# Mutating a minibinder against the 3-isopropylmalate dehydratase small subunit

Target, the 3-isopropylmalate dehydratase small subunit: MQMKFRGRVWKFGDNVDTDQIIPARYLNTSDPYELAKHVMEDSEHPEFAKEHKEGDIIVAGKNFGSGSSREHAPIAIKYSGVPVVIAKSFARIFFRNAINIGLPIVEAPEAVDEIEHGDEIEVDLEKGVIKNLRTGKEYQATKFPKELQDILKAGGLMAYAKEKLASK

Starting binder: HSAEELREALIEKYAMMLNNMFNKAFDKIASEDDEEFSESDLEEIAEKLEEMVEYFQEMLEEELEEEEEDDDDRRRRRR

A model of the two together, with the target as the first chain:
């Protein structure tokens, strides 16, 4: 999996819940690409679903992914072509589901406070560094333990587990 | 079934068991503090994951050794 990304920011506020990320009216399918067509449709930026490009990055405030524990939300984000979500904090069950499916997530409160909608940023997951290309400023992301980073690098919990069990 | 097919099946089985155990451990730790993820919560989760990996690595190794021994015994007795 790539560990360095560059993309345009879609900026959201606090408490973006799973209904904003993937509206319940679309949960009658398990096809991740069908879900991805409708990502963020009930959010602050409903145009995201139609206008975002592969590689665009979601930046949000506190408690991203709150509400229900549905895996549909991180699945819709990942399969829409978003390589990483940056937030001040994540709802705990959303965090677990993102890790399980291999959606990179990053906590970086200072970066979130200063990055604006439409900014272009670079993210280095290995170094935990976020760079805003508009300002030239760099920010440190909150570091996750190595084991959790390895799950993201493997592309999800099942992939990680298989790699660990196959290596001996 | 070949030895490689048995190995792959056991890896899949144990990976699924590890996945289930990890999710249960994570959900228990997450429910104890419902606002923000702390660094100590993440470290506890990482420690449990490492323990689960070691546990299932040992189980896999033991199971594969038993299967090899049983195969050898069956070959010697088969006529």
């Amino acid at each position: 999996m790539q560990m360095k990304f560059r993309g345009r920011v879609w900026k959201f506020g606090d408490n973006v819940d799973t209904d904003q990320i993937i509206p319940a009216r679309y949960l009658n399918t398990s096809d991740p690409y069908e879900l991805a067509k409708h990502v963020m449709e009930d959010s602050e930026h409903p145009e995201f679903a139609k206008e975002h490009k592969e590689g665009d990055i979601i930046v949000a405030g506190k408690n991203f992914g709150s509400g229900s524990s549905r895996e549909h939300a991180p699945i819709a984000i990942k399969y829409s072509g978003v390589p990483v979500v940056i937030a001040k904090s994540f709802a705990r069950i959303f965090f677990r589901n993102a890790i399980n499916i291999g959606l990179p997530i990053v906590e970086a409160p200072e970066a979130v406070d200063e990055i604006e909608h439409g900014d272009e940023i670079e993210v280095d997951l290995e170094k935990g560094v976020i760079k805003n290309l508009r300002t030239g400023k760099e920010y440190q992301a909150t570091k996750f333990p190595k084991e959790l980073q390895d799950i993201l690098k493997a592309g999800g919990l099942m992939a990680y587990a298989k790699e660990k069990l196959a290596s001996k | 079934h070949s030895a490689e097919e048995l190995r792959e099946a056991l890896i899949e089985k144990y990976a699924m068991m590890l996945n289930n155990m990890f999710n249960k451990a994570f959900d228990k730790i997450a429910s104890e503090d419902d606002e923000e993820f702390s660094e100590s919560d993440l470290e506890e989760i990482a420690e449990k994951l490492e323990e689960m990996v070691e546990y299932f690595q040992e189980m896999l190794e033991e199971e594969l050794e038993e299967e090899e021994e049983d195969d050898d015994d069956r070959r010697r007795r088969r006529r």

All structures and effects on binding were computed, not measured.

## The first helix and the connecting loop

With Ala15→Ile + Asp34→Tyr + Glu43→Lys + Ile45→Phe, binding was predicted to be far poorer than for the starting binder, which remained the working design. Ala15 had nestled against target Met158 and Ala161, while the other three positions only grazed the target. A branched isoleucine may have been too bulky there, but the variant could not be placed reliably enough to tell.

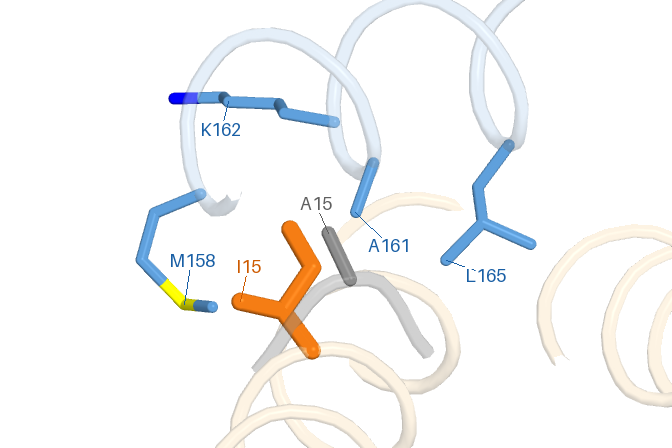
Ala15→Ile near target Met158 and Ala161, with the old side chain gray, the new one orange and target residues blue. These views use one predicted model apiece and draw its polar contacts as dashes; the discussion ignores those that don't recur across predictions.

The next variant, Tyr14→Ser + Met16→Trp + Glu36→Thr + Glu61→Arg, was computed to be roughly neutral for binding and was not kept. Loop position 36 exchanged contacts with target Ser89 and Arg92 for a hydrogen bond to target Glu107. Trp16 only brushed target Met158, and Arg61 lost the salt bridge to target Lys168, while binder Phe56 settled against target Leu165. Gains and losses may have cancelled.

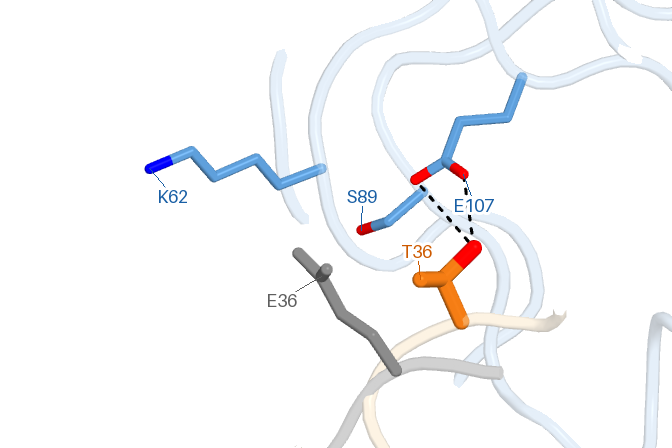
Glu36→Thr beside target Ser89 and Glu107.

For the binder carrying Met16→Arg + Ala30→Val + Asp33→Pro + Glu36→Phe, predicted association was favored, and it became the working design. The contacts did not explain why. Arg16 still lay against target Met158, Val30 kept the backbone hydrogen bond to target Arg92, Pro33 stayed peripheral, and Phe36 engaged the target less than glutamate had. Proline and valine restrict backbone motion, so a steadier loop was one possibility.

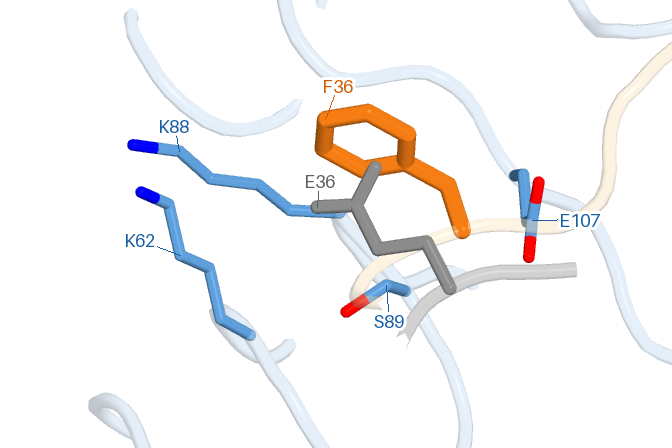
Glu36→Phe near target Lys88, Ser89 and Glu107.

## Where the two helices met the target's C-terminal region

With Glu12→Gln + Leu49→Trp, binding was expected to be much poorer, so the working design stood. Gln12 reduced a salt bridge with target Lys162 to a hydrogen bond. On the second helix, Leu49 had fitted against target Glu147, Ile151 and Tyr160. Tryptophan left Glu147 and reached target Leu157 and Ala161, while binder Phe22 lost target Leu148, suggesting that the large ring disturbed neighboring packing.

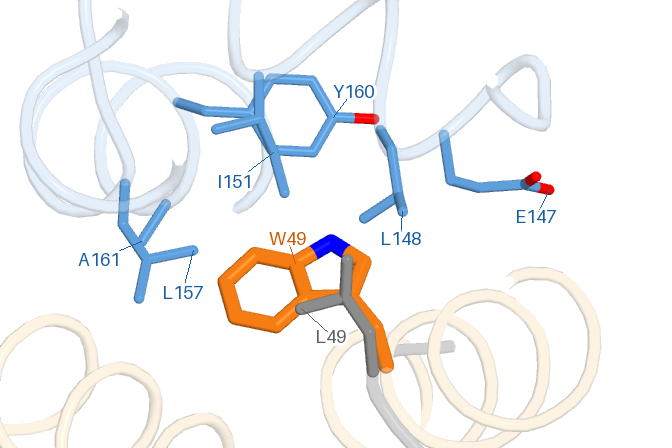
Leu49→Trp among target Ile151, Leu157, Tyr160 and Ala161.

The variant Ile11→Trp + Arg16→Met + Glu50→Lys + Gln57→Arg was computed to be strongly destabilizing for binding and was dropped. Trp11 lost isoleucine's contact with target Lys162, and Arg57 lost the hydrogen bond to the backbone of target Lys164. Met16 still touched target Met158. Lys50 removed a like-charge pairing with target Glu147 but formed no salt bridge, and any benefit was apparently outweighed.

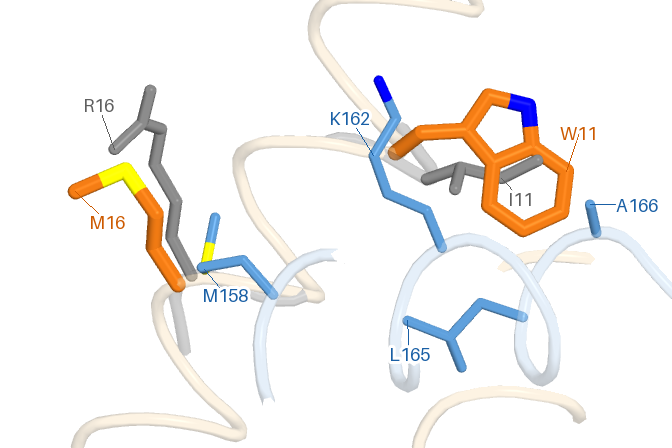
Ile11→Trp + Arg16→Met beside target Met158, Lys162, Leu165 and Ala166.

For the binder carrying Ala46→Gly + Leu49→Phe, modelled association was heavily disfavored, and neither mutation was kept. Glycine gave up alanine's packing against target Pro145 and Glu147, and it generally weakens helices. Phe49, like tryptophan, traded target Glu147 for Leu157. Binder Glu50 gained a hydrogen bond to target Tyr160, but on the first helix Ala15 lost target Ala161 and Phe22 lost target Leu148.

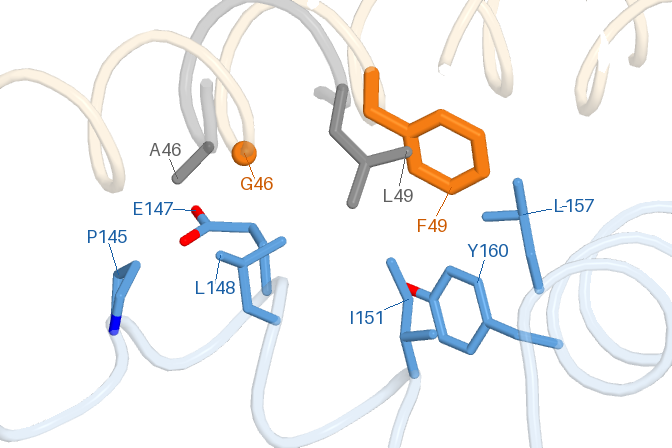
Ala46→Gly + Leu49→Phe near target Pro145, Glu147, Ile151 and Tyr160.

With Glu43→Asp + Leu49→Asn, predicted binding was far poorer, leaving the working design unchanged. Glu43 had hardly reached the target, making position 49 the likelier cause. Asn49 hydrogen-bonded to target Tyr160 but lost target Ile151. The binder shifted, rearranging its first-helix contacts and breaking the salt bridge from Glu12 to target Lys162. A polar contact seemed a poor substitute for hydrophobic packing here.

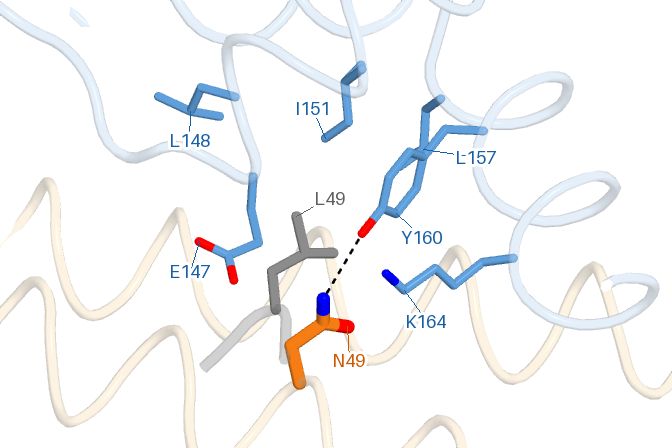
Leu49→Asn among target Glu147, Ile151 and Tyr160.

The variant Asp27→Glu + Glu32→Ser + Leu49→Val + Leu60→Trp was predicted to destabilize binding severely and was set aside. Glu27 preserved the salt bridge to target Arg96, Ser32 stayed marginal, and Trp60 still rested on target Leu165. The shorter Val49, however, held only target Ile151, and binder Ala15 and Phe22 again lost contacts. Larger, smaller and polar replacements had all fared badly, suggesting that leucine's shape mattered, although none was tested alone.

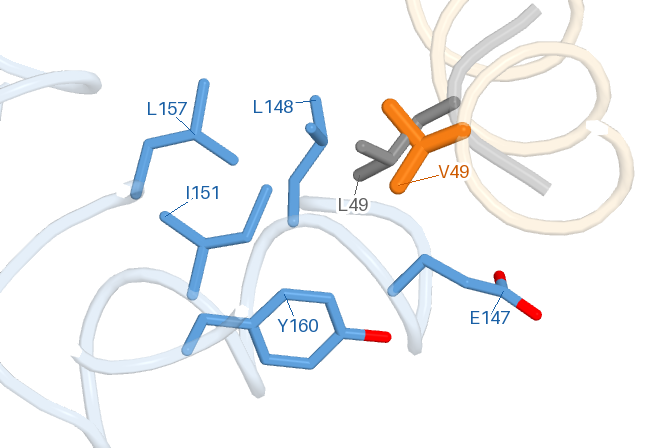
Leu49→Val beside target Glu147, Ile151 and Tyr160.

## The first helix near target Leu157 and Arg96

For the binder carrying Phe22→Glu + Asp34→Asn + Val53→Lys + Glu61→Leu, predicted association was strongly disfavored, and the working design stayed. No dependable model of the complex emerged. Phe22 had lain against target Leu148 and Leu157, where burying a carboxylate would probably be costly. The mutations also put a positive charge where Val53 had met target Lys164 and removed the acidic partner of target Lys168.

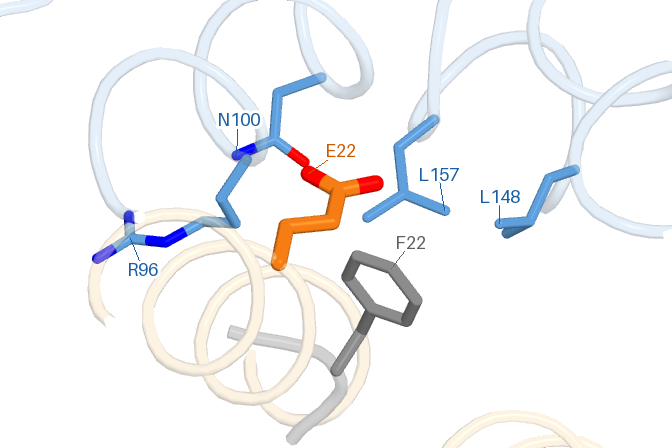
Phe22→Glu near target Leu148 and Leu157, with the variant superimposed on the earlier design's pose.

With Asn19→His + Val30→Ile + Glu32→Arg + Phe56→Ile, binding was expected to be comparable, and the variant was not adopted. His19 kept target Leu157 and Met158 and added Asn100, while Ile56 made closer contact with target Leu165. Against that, Ile30 lost the backbone hydrogen bond to target Arg92, and binder Ile11 lost target Ala166.

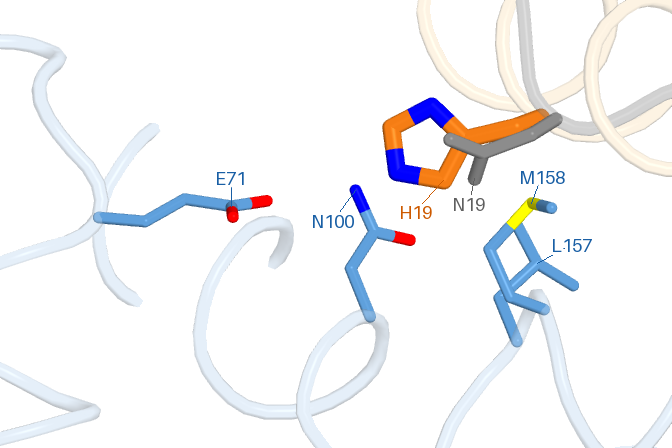
Asn19→His among target Asn100, Leu157 and Met158.

The variant Asn19→Gln + Glu62→Asp was about neutral for computed binding and was not carried forward. Gln19 met target Leu157 and Met158 as asparagine had, and position 62 made no lasting contact with either side chain. Position 19 thus appeared to tolerate polar residues of several sizes.

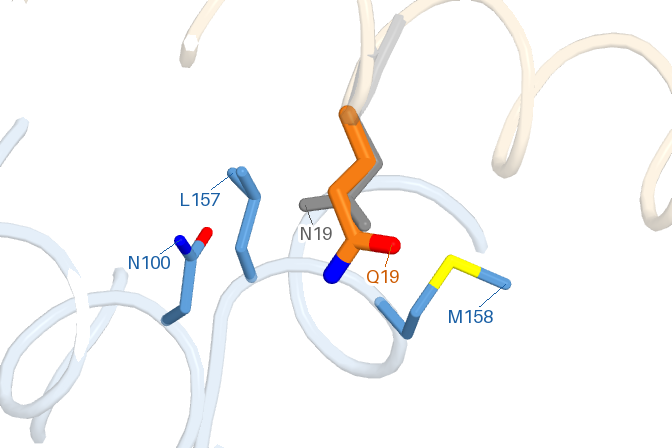
Asn19→Gln beside target Asn100, Leu157 and Met158.

For the binder carrying Ile11→Ser + Glu12→Phe + Phe26→Tyr + Glu50→Phe, modelled association was greatly disfavored, and the mutations were discarded. Its placement was too uncertain to show new contacts. Serine removed the bulk that had met target Lys162, Leu165 and Ala166, and Phe12 could not form a salt bridge. Tyr26 added a hydroxyl to a ring that had sat against target Arg92, Phe95 and Arg96, but its effect could not be separated.

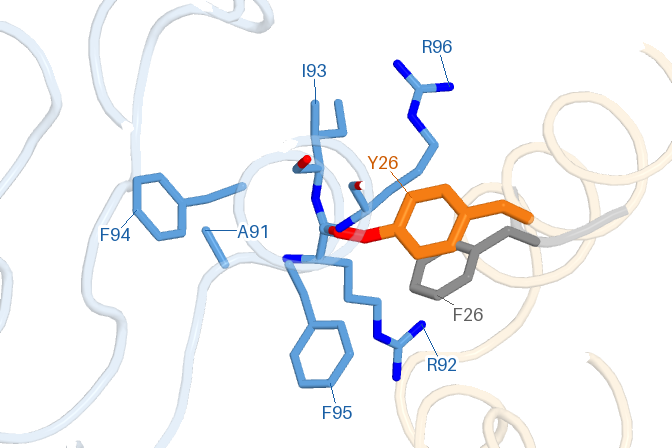
Phe26→Tyr near target Arg92, Phe95 and Arg96.

With Phe26→Trp + Phe36→His, binding was predicted to be better, and this variant became the working design. Trp26 stayed against target Phe95 and Arg96 and added a hydrogen bond to the backbone of target Arg92, which an indole NH can donate and phenylalanine cannot. Binder Glu32 also gained a hydrogen bond to that backbone, though binder Leu42 lost target Phe95. His36 only skimmed target Glu107, so tryptophan was the more plausible contributor, but no variant isolated it.

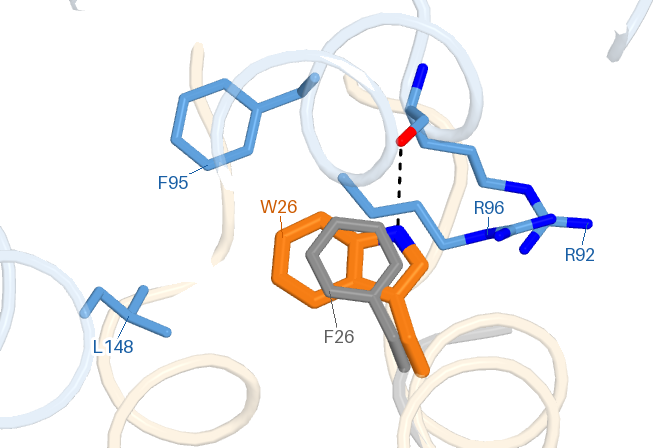
Phe26→Trp beside target Arg92, Phe95 and Arg96.

## The loop around target Arg92 and its flanking helices

The variant Val30→Trp + Glu32→Gln + Ala46→Asn + Gln57→Asp was computed to be destabilizing for binding and was not kept. Trp30 lay against target Arg92, and Asn46 added hydrogen bonds to the backbone of target Glu147 and Leu148. However, neutral Gln32 lost glutamate's salt bridge to target Arg92, and binder positions 57 and 7 lost their hydrogen bonds to the backbone of target Lys164 and Ala166, respectively. These losses may have outweighed the additions.

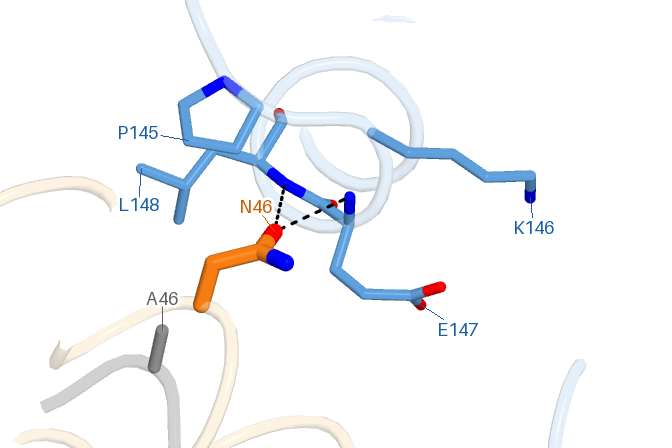
Ala46→Asn near target Pro145, Glu147 and Leu148.

For the binder carrying Ala15→Leu + Leu18→His + Glu32→Tyr + Ile45→His, predicted association was sharply disfavored, so the working design remained. With no trustworthy bound structure, only the old contacts offered clues. Ala15 and Leu18 had both touched target Ala161, where extra bulk or polarity might fit poorly, and Tyr32 lacked the charge to pair with target Arg92.

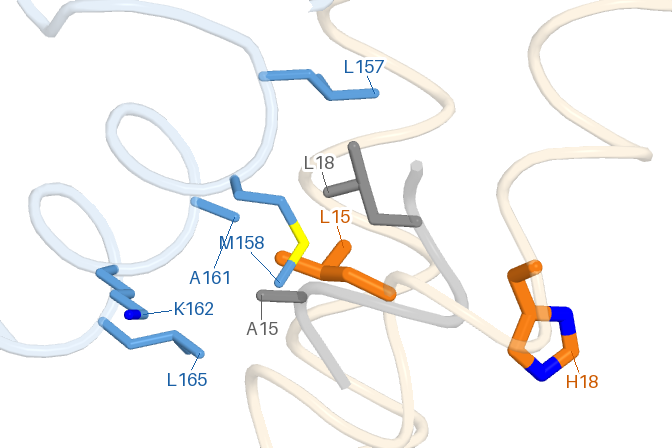
Ala15→Leu + Leu18→His beside target Met158 and Ala161.

With Pro33→Thr + Glu35→Trp + Phe37→His + Val53→Ala, binding was expected to be poorer, and the variant was dropped. Trp35 gained a backbone hydrogen bond to target Arg92, His37 bonded to target Glu107, and Ala53 still touched target Lys164. Yet binder Trp26 and Asp27 lost their hydrogen bonds to target Arg92, and Phe22 lost target Leu148. The altered loop may have made its new contacts at the expense of the first helix.

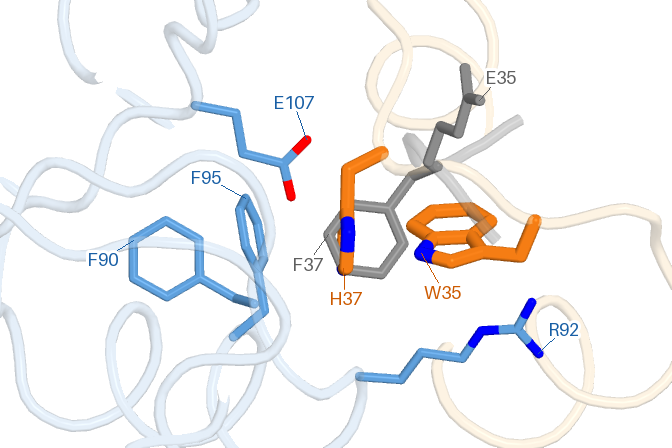
Glu35→Trp + Phe37→His near target Arg92, Phe95 and Glu107.

## The whole interface

The best design carried Met16→Arg + Phe26→Trp + Ala30→Val + Asp33→Pro + Glu36→His relative to the starting binder. It was predicted to bind better than the start, with a confidently modelled interface.

Final binder: HSAEELREALIEKYARMLNNMFNKAWDKIVSEPDEHFSESDLEEIAEKLEEMVEYFQEMLEEELEEEEEDDDDRRRRRR

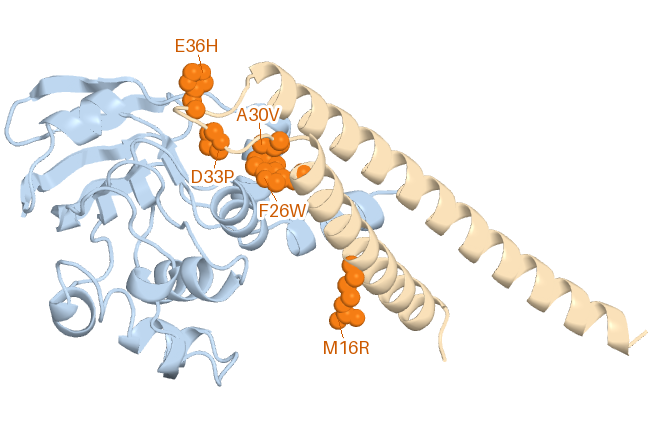
The final complex, with the target pale blue, the binder pale orange and side chains that differ from the start as orange spheres.

Against the target's C-terminal region, the predictions favored closely fitted hydrophobic side chains. These were leucine at binder position 49 against target Ile151 and Tyr160, phenylalanine at 22 against target Leu148 and Leu157, and a small alanine at 15, flanked by aliphatic Ile11 and Leu18. Beside target Arg92, Phe95 and Arg96, they favored the design with tryptophan at 26, an aromatic ring that also donated a hydrogen bond.

Around this packing, the favored design paired binder Glu12, Asp27 and Glu32 with target Lys162, Arg96 and Arg92, respectively, and kept Gln57 bonded to the backbone of target Lys164. Binder positions 16, 19 and 36 appeared more permissive. Since mutations always came in groups, each preference was an inference. With that caution, the predictions argued against replacing Leu49, enlarging Ala15, putting a charge at position 22, or adding contacts at the cost of established salt bridges and backbone hydrogen bonds.